# Fitting an antibody to the loops and helices of an HNH endonuclease

The site on this Paenibacillus HNH endonuclease posed a problem of mixed chemistry. Across its loops and short helices, greasy side chains lay beside acidic ones and exposed backbone. A binder had to cover the nonpolar patches while offering partners to any polar groups it shut away from water.

The target sequence, possibly one domain of the protein, was: MDPSEDRCECCGRSGVETTIHHLTPKEYGGVKLPTALLCIPCHRHIHHLFTNKQLIDLELTTISALQLNPAMQSFIRWIRKTPPGTIPKSRKSRNVRRRR

The starting antibody Fv was: VH: EVQLQESGPSLVKPSQTLSLTCSVTGDSITYRHWSWIRKFPGNKLEYMGYILNERIRYYHPSLKSRISITRDTSKNQYYLQLNSVTTEDTATYYCARSFYGYWGQGTSVTVSS VL: DIVLTQSPATLSVTPGDSVSLSCRASQSVGGYLHWYQQKSHESPRLLIKYASTLVSGIPSRFSGSGSGTDFTLSINSVETEDFGMYFCQQIESQPRTFGGGTKLEIK

This is the structural model for those sequences.
């Protein structure tokens, strides 16, 4: 077992479930190109922020490029404060109060 | 350390094809965007395009009909071909890696009869 | 195409002065703007990424600010090695475009 299997390559947190992210989107020929192992929150956030075309056009096809992107940096700083087993709540969950 | 070096002719006649090579050391060209940029007399910079792989290239719209960017991963080189040049293509040509932190030294190309 | 207008075209200063260089975009580029320095007979050197992120190895006297359409490169206490051309570049939209440059020269 490789200790790095439980580490997100984007945010750097250990002890997280990871998924495979194709650094070059598959629709742009990325199937045989490098991948990264990302925690679920990082993987979801990348696709929340960027379309596949934007990933290509903004050159966000390496981990170092993603980590330097300003929107990703804000998210990474935030997620690094979150315990590894916690899945961040949706905005609807944050905004809802029972009394209303 | 990543290094890029342009090579090719310094003089090309109008209507001919300009062909330049970028030789890369210190990094594999296989997995990144690799760009060509030129600087005209008068210090105007133009982003010409990039190659990511054989299926994904970008070309500046004004050049699209006459530009080709290709690569040879076994030689760790990528190439610029610009067809039907005119004197307006006289410029210093640079190759550069993604994020533009690594540039070649530039090669001056004059298009003249 | 997004046009980047740099001003002034030339800025004459004495070493030790603090200066600001302007780059204005014809439409919003968010934070997707880079700054380069180019000295005579050299290739461009990346100074600032994404409007305000100082590149590793660049002196801390350089800083960048702005978002949207108005961007500034600041040099606190200009040194003799800082003279040369400065260009902004947007990468938000294709084609990627550069500004016309500001020449920083000794007074």
């Amino acid at each position: 077992m490789d200790p790095s299997e439980d580490r997100c390559e984007c945010c750097g947190r250990s002890g997280v479930e990871t998924t495979i992210h194709h650094l070059t989107p598959k629709e742009y020929g990325g199937v045989k190109l490098p991948t990264a192992l990302l925690c679920i929150p990082c993987h979801r956030h990348i696709h929340h922020l960027f379309t596949n075309k934007q990933l290509i056009d903004l050159e966000l096809t390496t981990i170092s490029a993603l980590q330097l992107n300003p929107a990703m940096q804000s998210f990474i700083r935030w997620i690094r404060k979150t315990p590894p087993g916690t899945i961040p709540k949706s905005r609807k969950s944050r905004n809802v109060r029972r009394r209303r | 350390e990543v290094q890029l070096q342009e090579s090719g002719p310094s003089l090309v006649k109008p209507s001919q094809t300009l062909s330049l090579t970028c030789s890369v050391t210190g990094d594999s060209i296989t997995y990144r965007h690799w760009s060509w940029i030129r600087k005209f007399p008068g210090n105007k910079l133009e982003y010409m395009g990039y190659i990511l792989n054989e299926r994904i290239r970008y070309y500046h719209p004004s050049l699209k009909s006459r530009i080709s960017i290709t690569r040879d991963t076994s030689k760790n080189q990528y190439y610029l071909q610009l067809n039907s040049v005119t004197t307006e293509d006289t410029a210093t040509y640079y190759c550069a890696r993604s994020f533009y932190g690594y540039w070649g030294q530039g090669t001056s190309v004059t298009v003249s009869s | 195409d997004i046009v980047l207008t740099q001003s002034p075209a030339t800025l004459s200063v004495t070493p030790g002065d603090s200066v600001s260089l302007s780059c204005r975009a014809s439409q919003s580029v968010g934070g997707y703007l880079h700054w380069y320095q180019q000295k005579s007979h050299e290739s461009p050197r990346l100074l600032i990424k994404y409007a305000s992120t100082l590149v590793s190895g660049i002196p801390s006297r350089f800083s960048g600010s702005g978002s949207g359409t108005d961007f500034t490169l600041s040099i606190n206490s200009v040194e003799t090695e800082d003279f040369g051309m400065y260009f902004c570049q947007q990468i938000e939209s294709q084609p990627r475009t550069f500004g016309g440059g500001t020449k920083l020269e000794i007074k």

All structures and outcomes here were computed predictions, and real binding may differ. Antibody residues carry H: or L: for the heavy or light chain and are numbered sequentially along each; unprefixed residues belong to the target. Each variant was built on and compared with the baseline, the best design up to that point.

## 1. H:Tyr50 to Ile and L:Tyr32 to Leu

This variant was predicted to bind far worse. H:Tyr50 had only grazed Ile56 and Asp57, but L:Tyr32 had packed against Leu58 and hydrogen-bonded to Asn69. Leucine cannot make that side-chain bond, a plausible cost, although either swap could have contributed. No reliable pose emerged to show the new contacts.

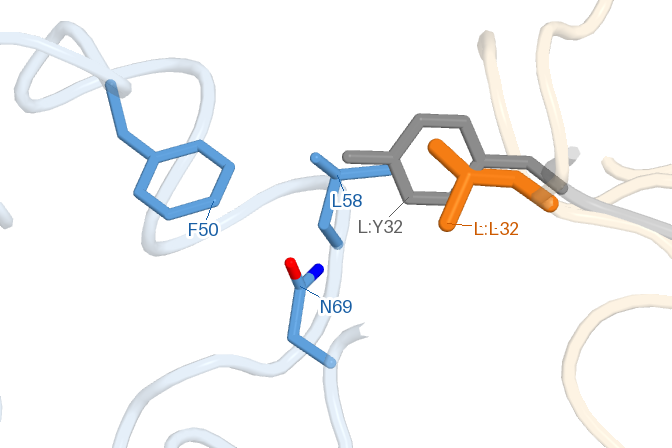
L:Tyr32 to Leu, laid onto the baseline pose near Phe50, Leu58 and Asn69, with the old side chain gray, the new one orange and the target blue. In every panel, a dashed line is a polar contact in that particular model; some don't hold up in repeat predictions, and the text doesn't count them.

## 2. H:Tyr100 to Lys and L:Tyr50 to Leu

Predicted affinity decreased sharply, and the antibody's placement became uncertain. H:Tyr100 had made no steady contact, whereas L:Tyr50 had rested on Leu68, Asn69 and Pro70. A branched leucine may cover that patch less well than a flat ring, though the added lysine charge could also have mattered.

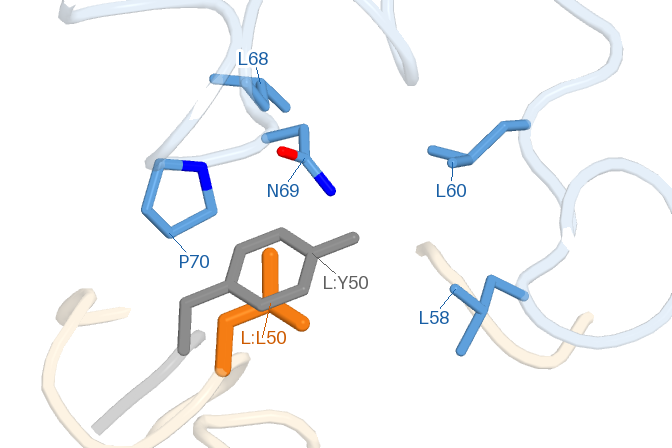
L:Tyr50 to Leu, shown with Leu68, Asn69 and Pro70.

## 3. H:Tyr31 to Lys and H:Ser98 to His

The pair was predicted to bind much worse. H:Tyr31 had covered Leu33 and Pro34, and H:Ser98 had just brushed Glu59. Lysine brought charge to a nonpolar patch, while histidine may have crowded the space beside Glu59. Without a dependable model of the complex, both explanations remained guesses.

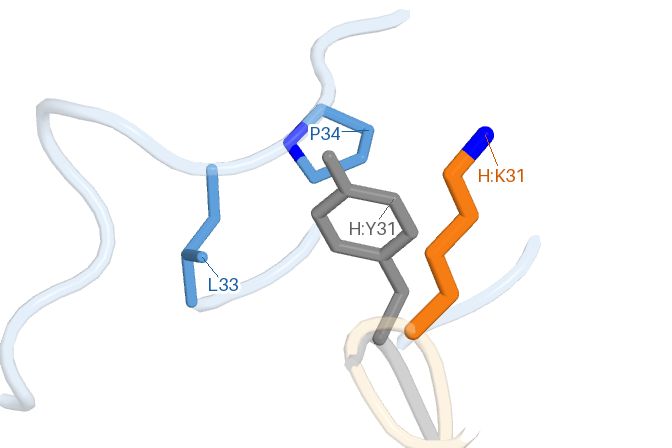
H:Tyr31 to Lys, overlaid on the baseline pose beside Leu33 and Pro34.

## 4. H:His33 to Lys and H:Arg55 to Glu

A large decrease in predicted affinity followed, with no trustworthy pose. H:His33 had hydrogen-bonded to the Ile56 backbone and packed against Glu59 and Thr61. Lysine might seem suited to a nearby glutamate, but its flexible chain probably could not copy the ring's geometry. The other swap reversed a charge at the fringe, near Glu27 and Gly29, and its share was unknown.

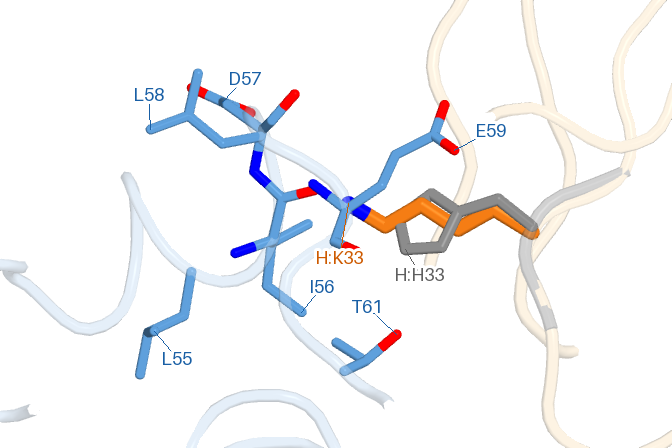
H:His33 to Lys, placed on the baseline pose among Ile56, Glu59 and Thr61.

## 5. H:Tyr31 to Phe and L:Tyr50 to Trp

Although both positions stayed aromatic, the variant was predicted to bind far worse and could not be placed with confidence. Phenylalanine kept the kind of ring that had covered Leu33 and Pro34. The larger change in shape was at L:50, where tryptophan may have fitted poorly against Leu68, Asn69 and Pro70.

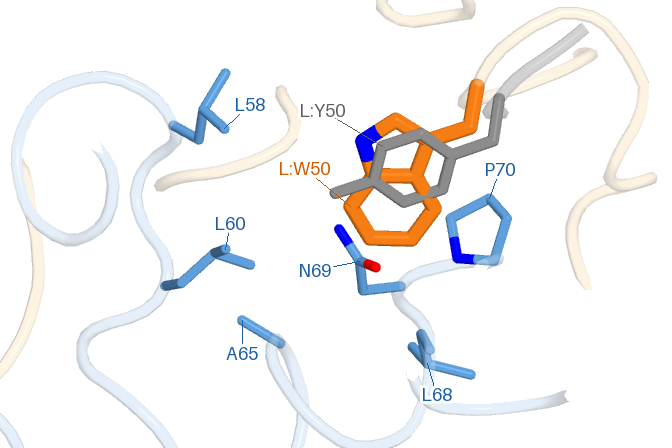
L:Tyr50 to Trp, with Leu68, Asn69 and Pro70 nearby.

## 6. H:Tyr31 to Glu and H:Ile56 to Val

Predicted affinity stayed about the same. H:Glu31 still packed on Pro34 but lost Leu33, and H:Val56 kept Tyr28 but lost the target's Ile56. Meanwhile H:Asn53 gained a hydrogen bond to the Tyr28 backbone, perhaps offsetting the lost packing. An aromatic ring at H:31 thus appeared dispensable, at least in this pairing. Neither swap was kept.

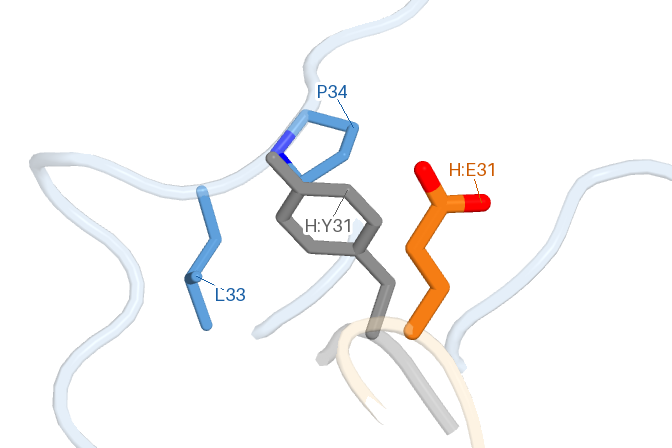
H:Tyr31 to Glu, next to Leu33 and Pro34.

## 7. H:Tyr100 to Val and L:Tyr32 to Trp

These swaps decreased predicted affinity greatly and left the binding geometry unresolved. H:Tyr100 had no steady contact to lose, so suspicion fell more on L:32. Tryptophan can donate a hydrogen bond, but from a different place on a larger ring, and it may not have served both Leu58 and Asn69 as tyrosine had.

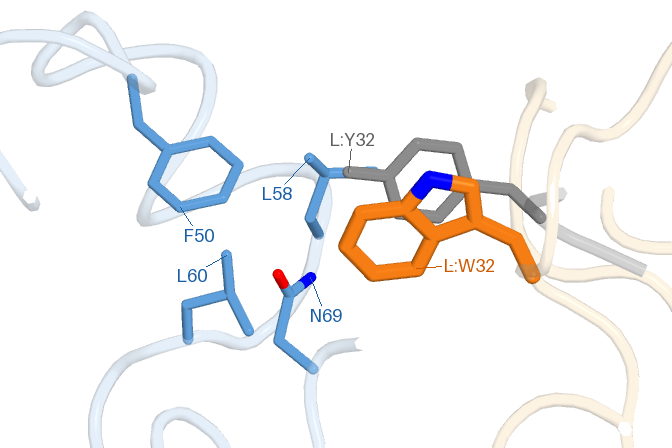
L:Tyr32 to Trp, shown with Phe50, Leu58 and Asn69.

## 8. H:His33 to Gln and L:Gln94 to Leu

The result was predicted to bind far worse, with no clear pose. Glutamine can imitate some of histidine's hydrogen bonding, as to the Ile56 backbone, but lacks the ring that had lain against Glu59 and Thr61. L:Gln94 had made only glancing contact with Asp57, which left the histidine's removal as the likelier cause.

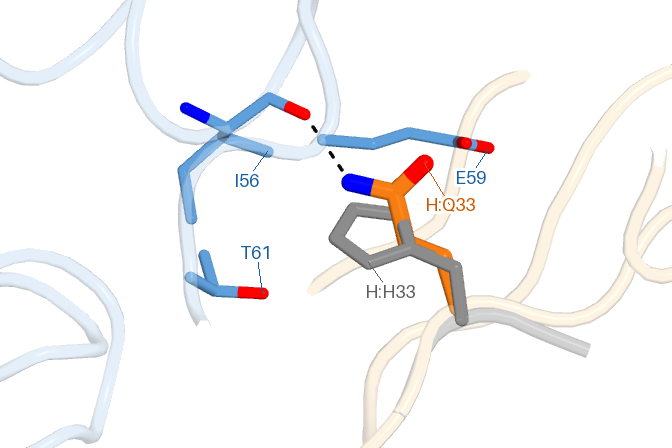
H:His33 to Gln, beside Ile56, Glu59 and Thr61.

## 9. L:Tyr32 to Phe and L:Arg96 to Tyr

Predicted affinity decreased steeply, and no convincing complex formed in the model. Phenylalanine lacked the hydroxyl for the bond to Asn69. L:Arg96 had packed and formed a salt bridge with Glu59 while hydrogen-bonding to the Asp57 backbone, and neutral tyrosine could not replace its charge. Either loss might have been enough.

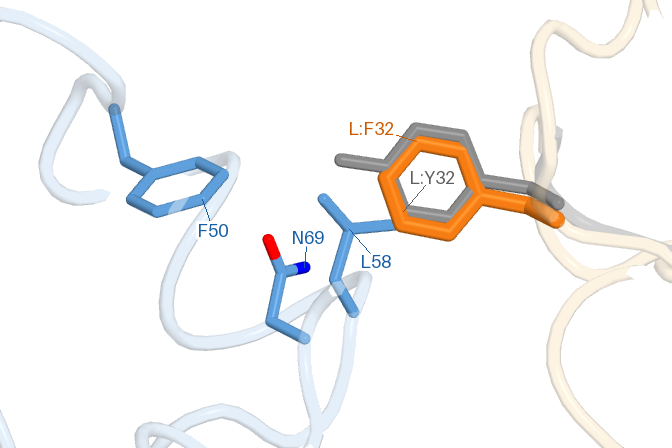
L:Tyr32 to Phe, superimposed on the baseline pose near Leu58 and Asn69.

## 10. L:Ile91 to Val and L:Gln94 to Glu

This combination was predicted to bind much worse, and its pose was unreliable. The old residues had scarcely reached Leu58 and Asp57, respectively, so lost contacts explained little. Glutamate may have been repelled by Asp57, or the smaller valine may have given less support to CDR-L3.

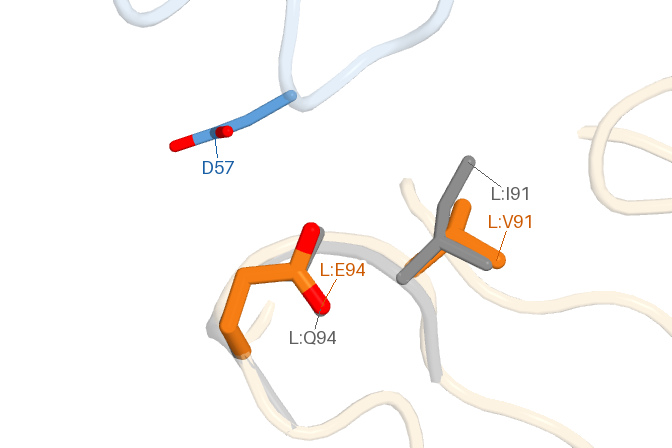
L:Ile91 to Val and L:Gln94 to Glu, laid onto the baseline pose near Asp57.

## 11. H:Ile56 to Thr and L:Glu92 to Leu

The variant was predicted to bind better and became the baseline. H:Thr56 gave up contact with the target's Ile56 but still packed on Tyr28 and added a hydrogen bond to its backbone, as did H:Asn53. Threonine is branched like valine, and its hydroxyl plausibly suited this exposed loop. L:Leu92 only skimmed Leu58, like the glutamate before it, though removing a negative charge near an acidic stretch may also have helped.

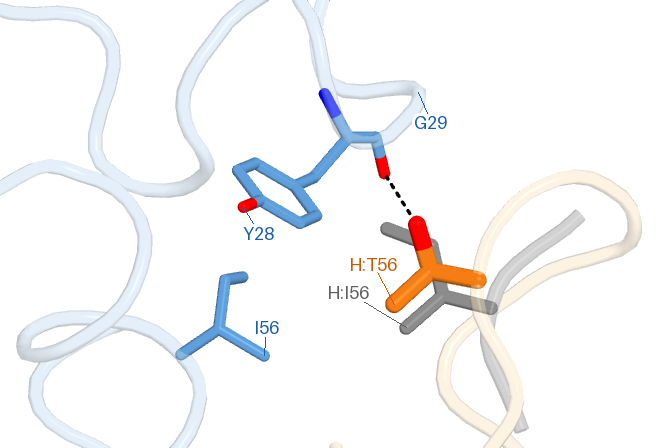
H:Ile56 to Thr, with the target's Tyr28, Gly29 and Ile56.

## 12. H:His33 to Leu and H:Phe99 to Trp

Predicted affinity decreased. H:Leu33 kept contact with Glu59 but lost Thr61 and the hydrogen bond to the Ile56 backbone. H:Trp99 added Leu68 to the Glu59 and Ala65 contacts of phenylalanine. Elsewhere, H:Tyr50 and H:Leu52 packed on Ile56, and H:Ser98 hydrogen-bonded to Glu59. These gains apparently did not repay the loss of histidine, although tryptophan's bulk may have had its own cost.

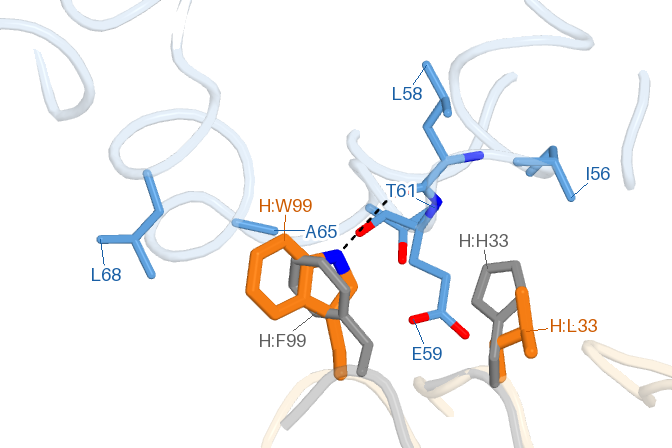
H:His33 to Leu and H:Phe99 to Trp, among Ile56, Glu59, Thr61, Ala65 and Leu68.

## 13. H:Tyr50 to Trp and L:Gly31 to Leu

Together these swaps increased predicted affinity, and both were carried forward. H:Trp50 packed against Ile56, which tyrosine had hardly reached. L:Leu31 settled on Pro70, where glycine had offered no side chain. L:Gln94 also gained a hydrogen bond to the Asp57 backbone. Each swap seemed to cover spare nonpolar surface without giving up a firm contact, and the credit could not be divided.

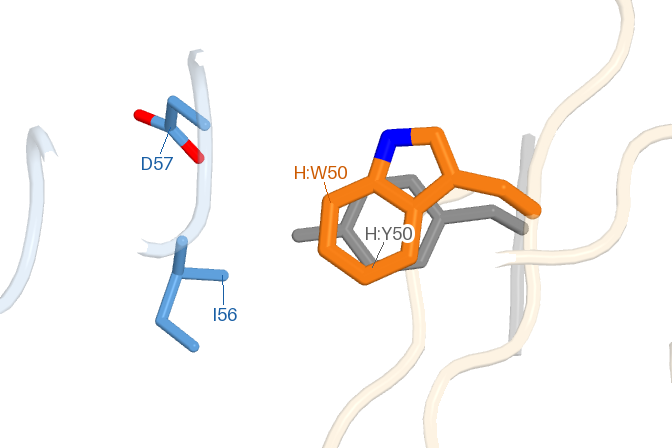
H:Tyr50 to Trp, beside the target's Ile56 and Asp57.

## 14. H:Phe99 to Tyr and L:Gln94 to Leu

Little changed in predicted affinity, so the baseline stood. H:Tyr99 packed on Glu59 as well as Ala65, which phenylalanine had contacted alone in this baseline. L:Leu94 stayed against Asp57 but lost the backbone hydrogen bond, and L:Arg96 lost its packing on Glu59. Gains and losses may have cancelled. That leucine was tolerated here pointed further toward H:His33 as the sensitive position in variant 8.

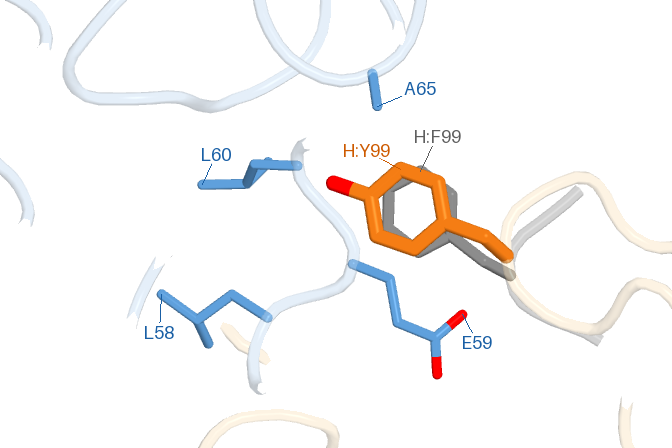
H:Phe99 to Tyr, shown with Glu59 and Ala65.

## 15. H:Ser35 to Arg and H:Tyr100 to Arg

This variant was predicted to bind worse. H:Arg35 formed a salt bridge to Glu59 where serine had made no steady contact, and H:Tyr47 gained a hydrogen bond to the same residue. H:Tyr100 had by now acquired hydrogen bonds to Thr62 and Ser64, which arginine lost. That loss may have mattered, but so might fitting a bulky cation near a glutamate already paired with L:Arg96.

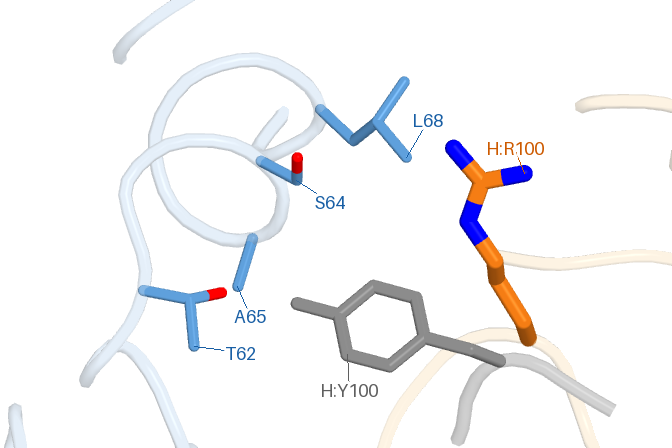
H:Tyr100 to Arg, near Thr62 and Ser64.

## 16. H:Thr56 to Leu and L:Tyr50 to Lys

Predicted affinity decreased severely, and the model no longer placed the antibody reliably. Leucine removed the hydroxyl that had bonded to the Tyr28 backbone. Lysine replaced the ring on Leu68, Asn69 and Pro70 with a narrow, charged chain. Both swaps plausibly hurt.

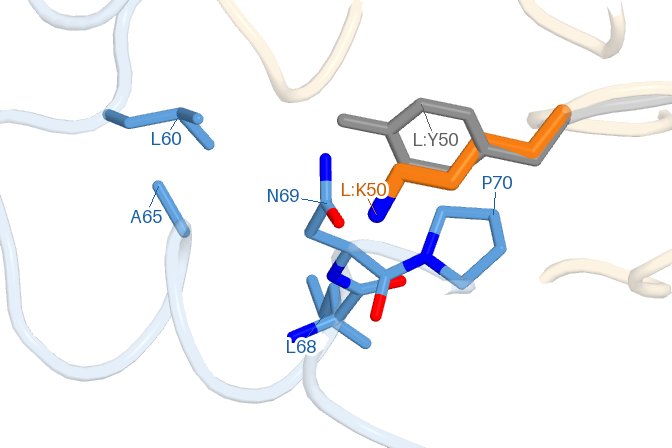
L:Tyr50 to Lys, overlaid on the baseline pose by Leu68, Asn69 and Pro70.

## 17. L:Tyr50 to Ser and L:Ile91 to Val

The pair was predicted to bind far worse. L:Ser50 retained Pro70 but lost Leu68 and Asn69, while L:Val91 brushed Asp57 and Leu58 just as isoleucine had. The contacts pointed to the missing ring, consistent with the other L:50 swaps. However, L:Val91 had also been in variant 10, so an indirect cost remained possible.

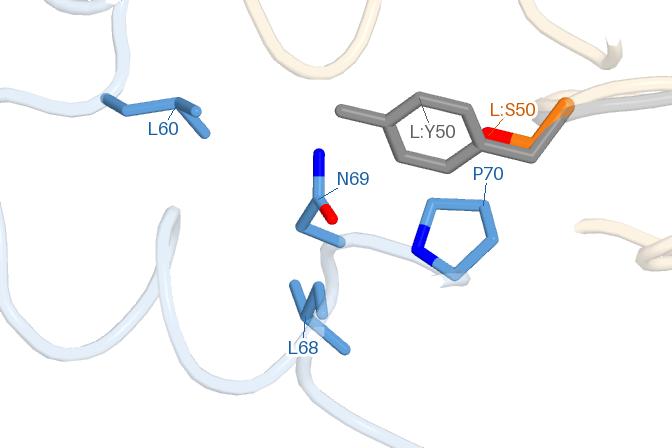
L:Tyr50 to Ser, with Leu68, Asn69 and Pro70.

## 18. H:Tyr100 to Asp and L:Arg96 to Lys

Predicted affinity increased, and both swaps were kept. L:Lys96 preserved the salt bridge to Glu59 but lost arginine's packing there and its bond to the Asp57 backbone. H:Asp100 lost the bonds to Thr62 and Ser64, while H:Phe99 regained packing on Glu59. These contacts did not explain the improvement. They did suggest that charge was what mattered at L:96, and that losing the H:Tyr100 bonds was not enough to explain variant 15.

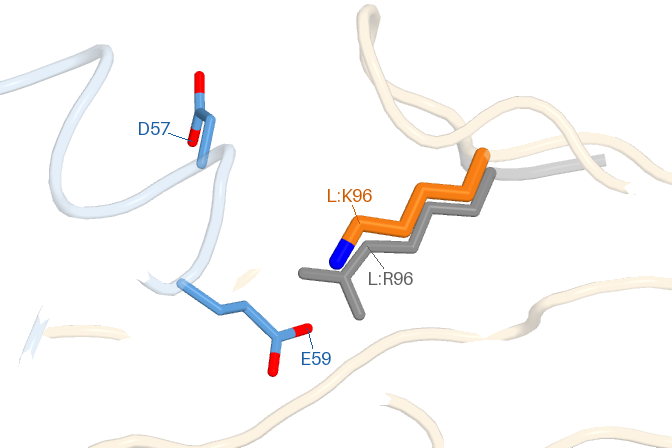
L:Arg96 to Lys, beside Asp57 and Glu59.

## What this target wants from a binder

The best design was variant 18, with H:Trp50, H:Thr56, H:Asp100, L:Leu31, L:Leu92 and L:Lys96. It was predicted to bind far better than the start, with a confidently modelled interface.

Its sequence was: VH: EVQLQESGPSLVKPSQTLSLTCSVTGDSITYRHWSWIRKFPGNKLEYMGWILNERTRYYHPSLKSRISITRDTSKNQYYLQLNSVTTEDTATYYCARSFDGYWGQGTSVTVSS VL: DIVLTQSPATLSVTPGDSVSLSCRASQSVGLYLHWYQQKSHESPRLLIKYASTLVSGIPSRFSGSGSGTDFTLSINSVETEDFGMYFCQQILSQPKTFGGGTKLEIK

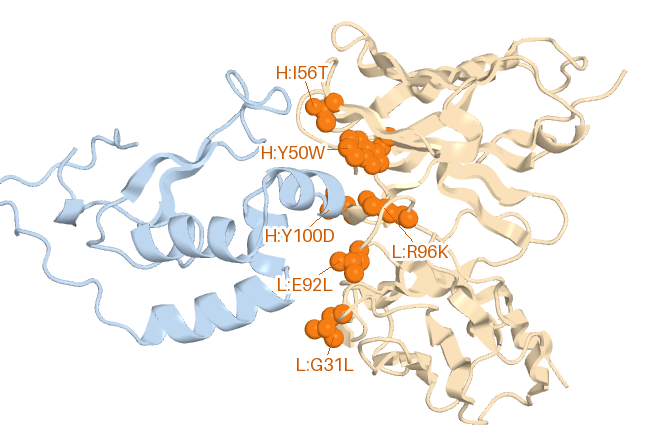
The final complex, with the target pale blue, the binder pale orange and the side chains that differ from the start as orange spheres.

Because swaps always came in pairs, preferences at single positions remained inferences. The predictions favored keeping H:His33 against the Ile56 backbone and Glu59, L:Tyr32 on Leu58 and Asn69, and L:Tyr50 across Leu68, Asn69 and Pro70. Every variant that altered one of these was predicted to bind worse. They also favored a positive charge at L:96 facing Glu59.

Around that core, the predictions favored a small hydroxyl-bearing residue at H:56, joining H:Asn53 at the Tyr28 backbone, a large aromatic at H:50 against Ile56, and a nonpolar side chain at L:31 over Pro70. Phenylalanine or tyrosine at H:99 served Ala65, while H:31 and L:94 tolerated some change.

The changes to avoid were those that traded a fitted ring or its hydrogen bond for a merely similar side chain and, less certainly, those that put an acid beside Asp57 or crowded another cation around Glu59.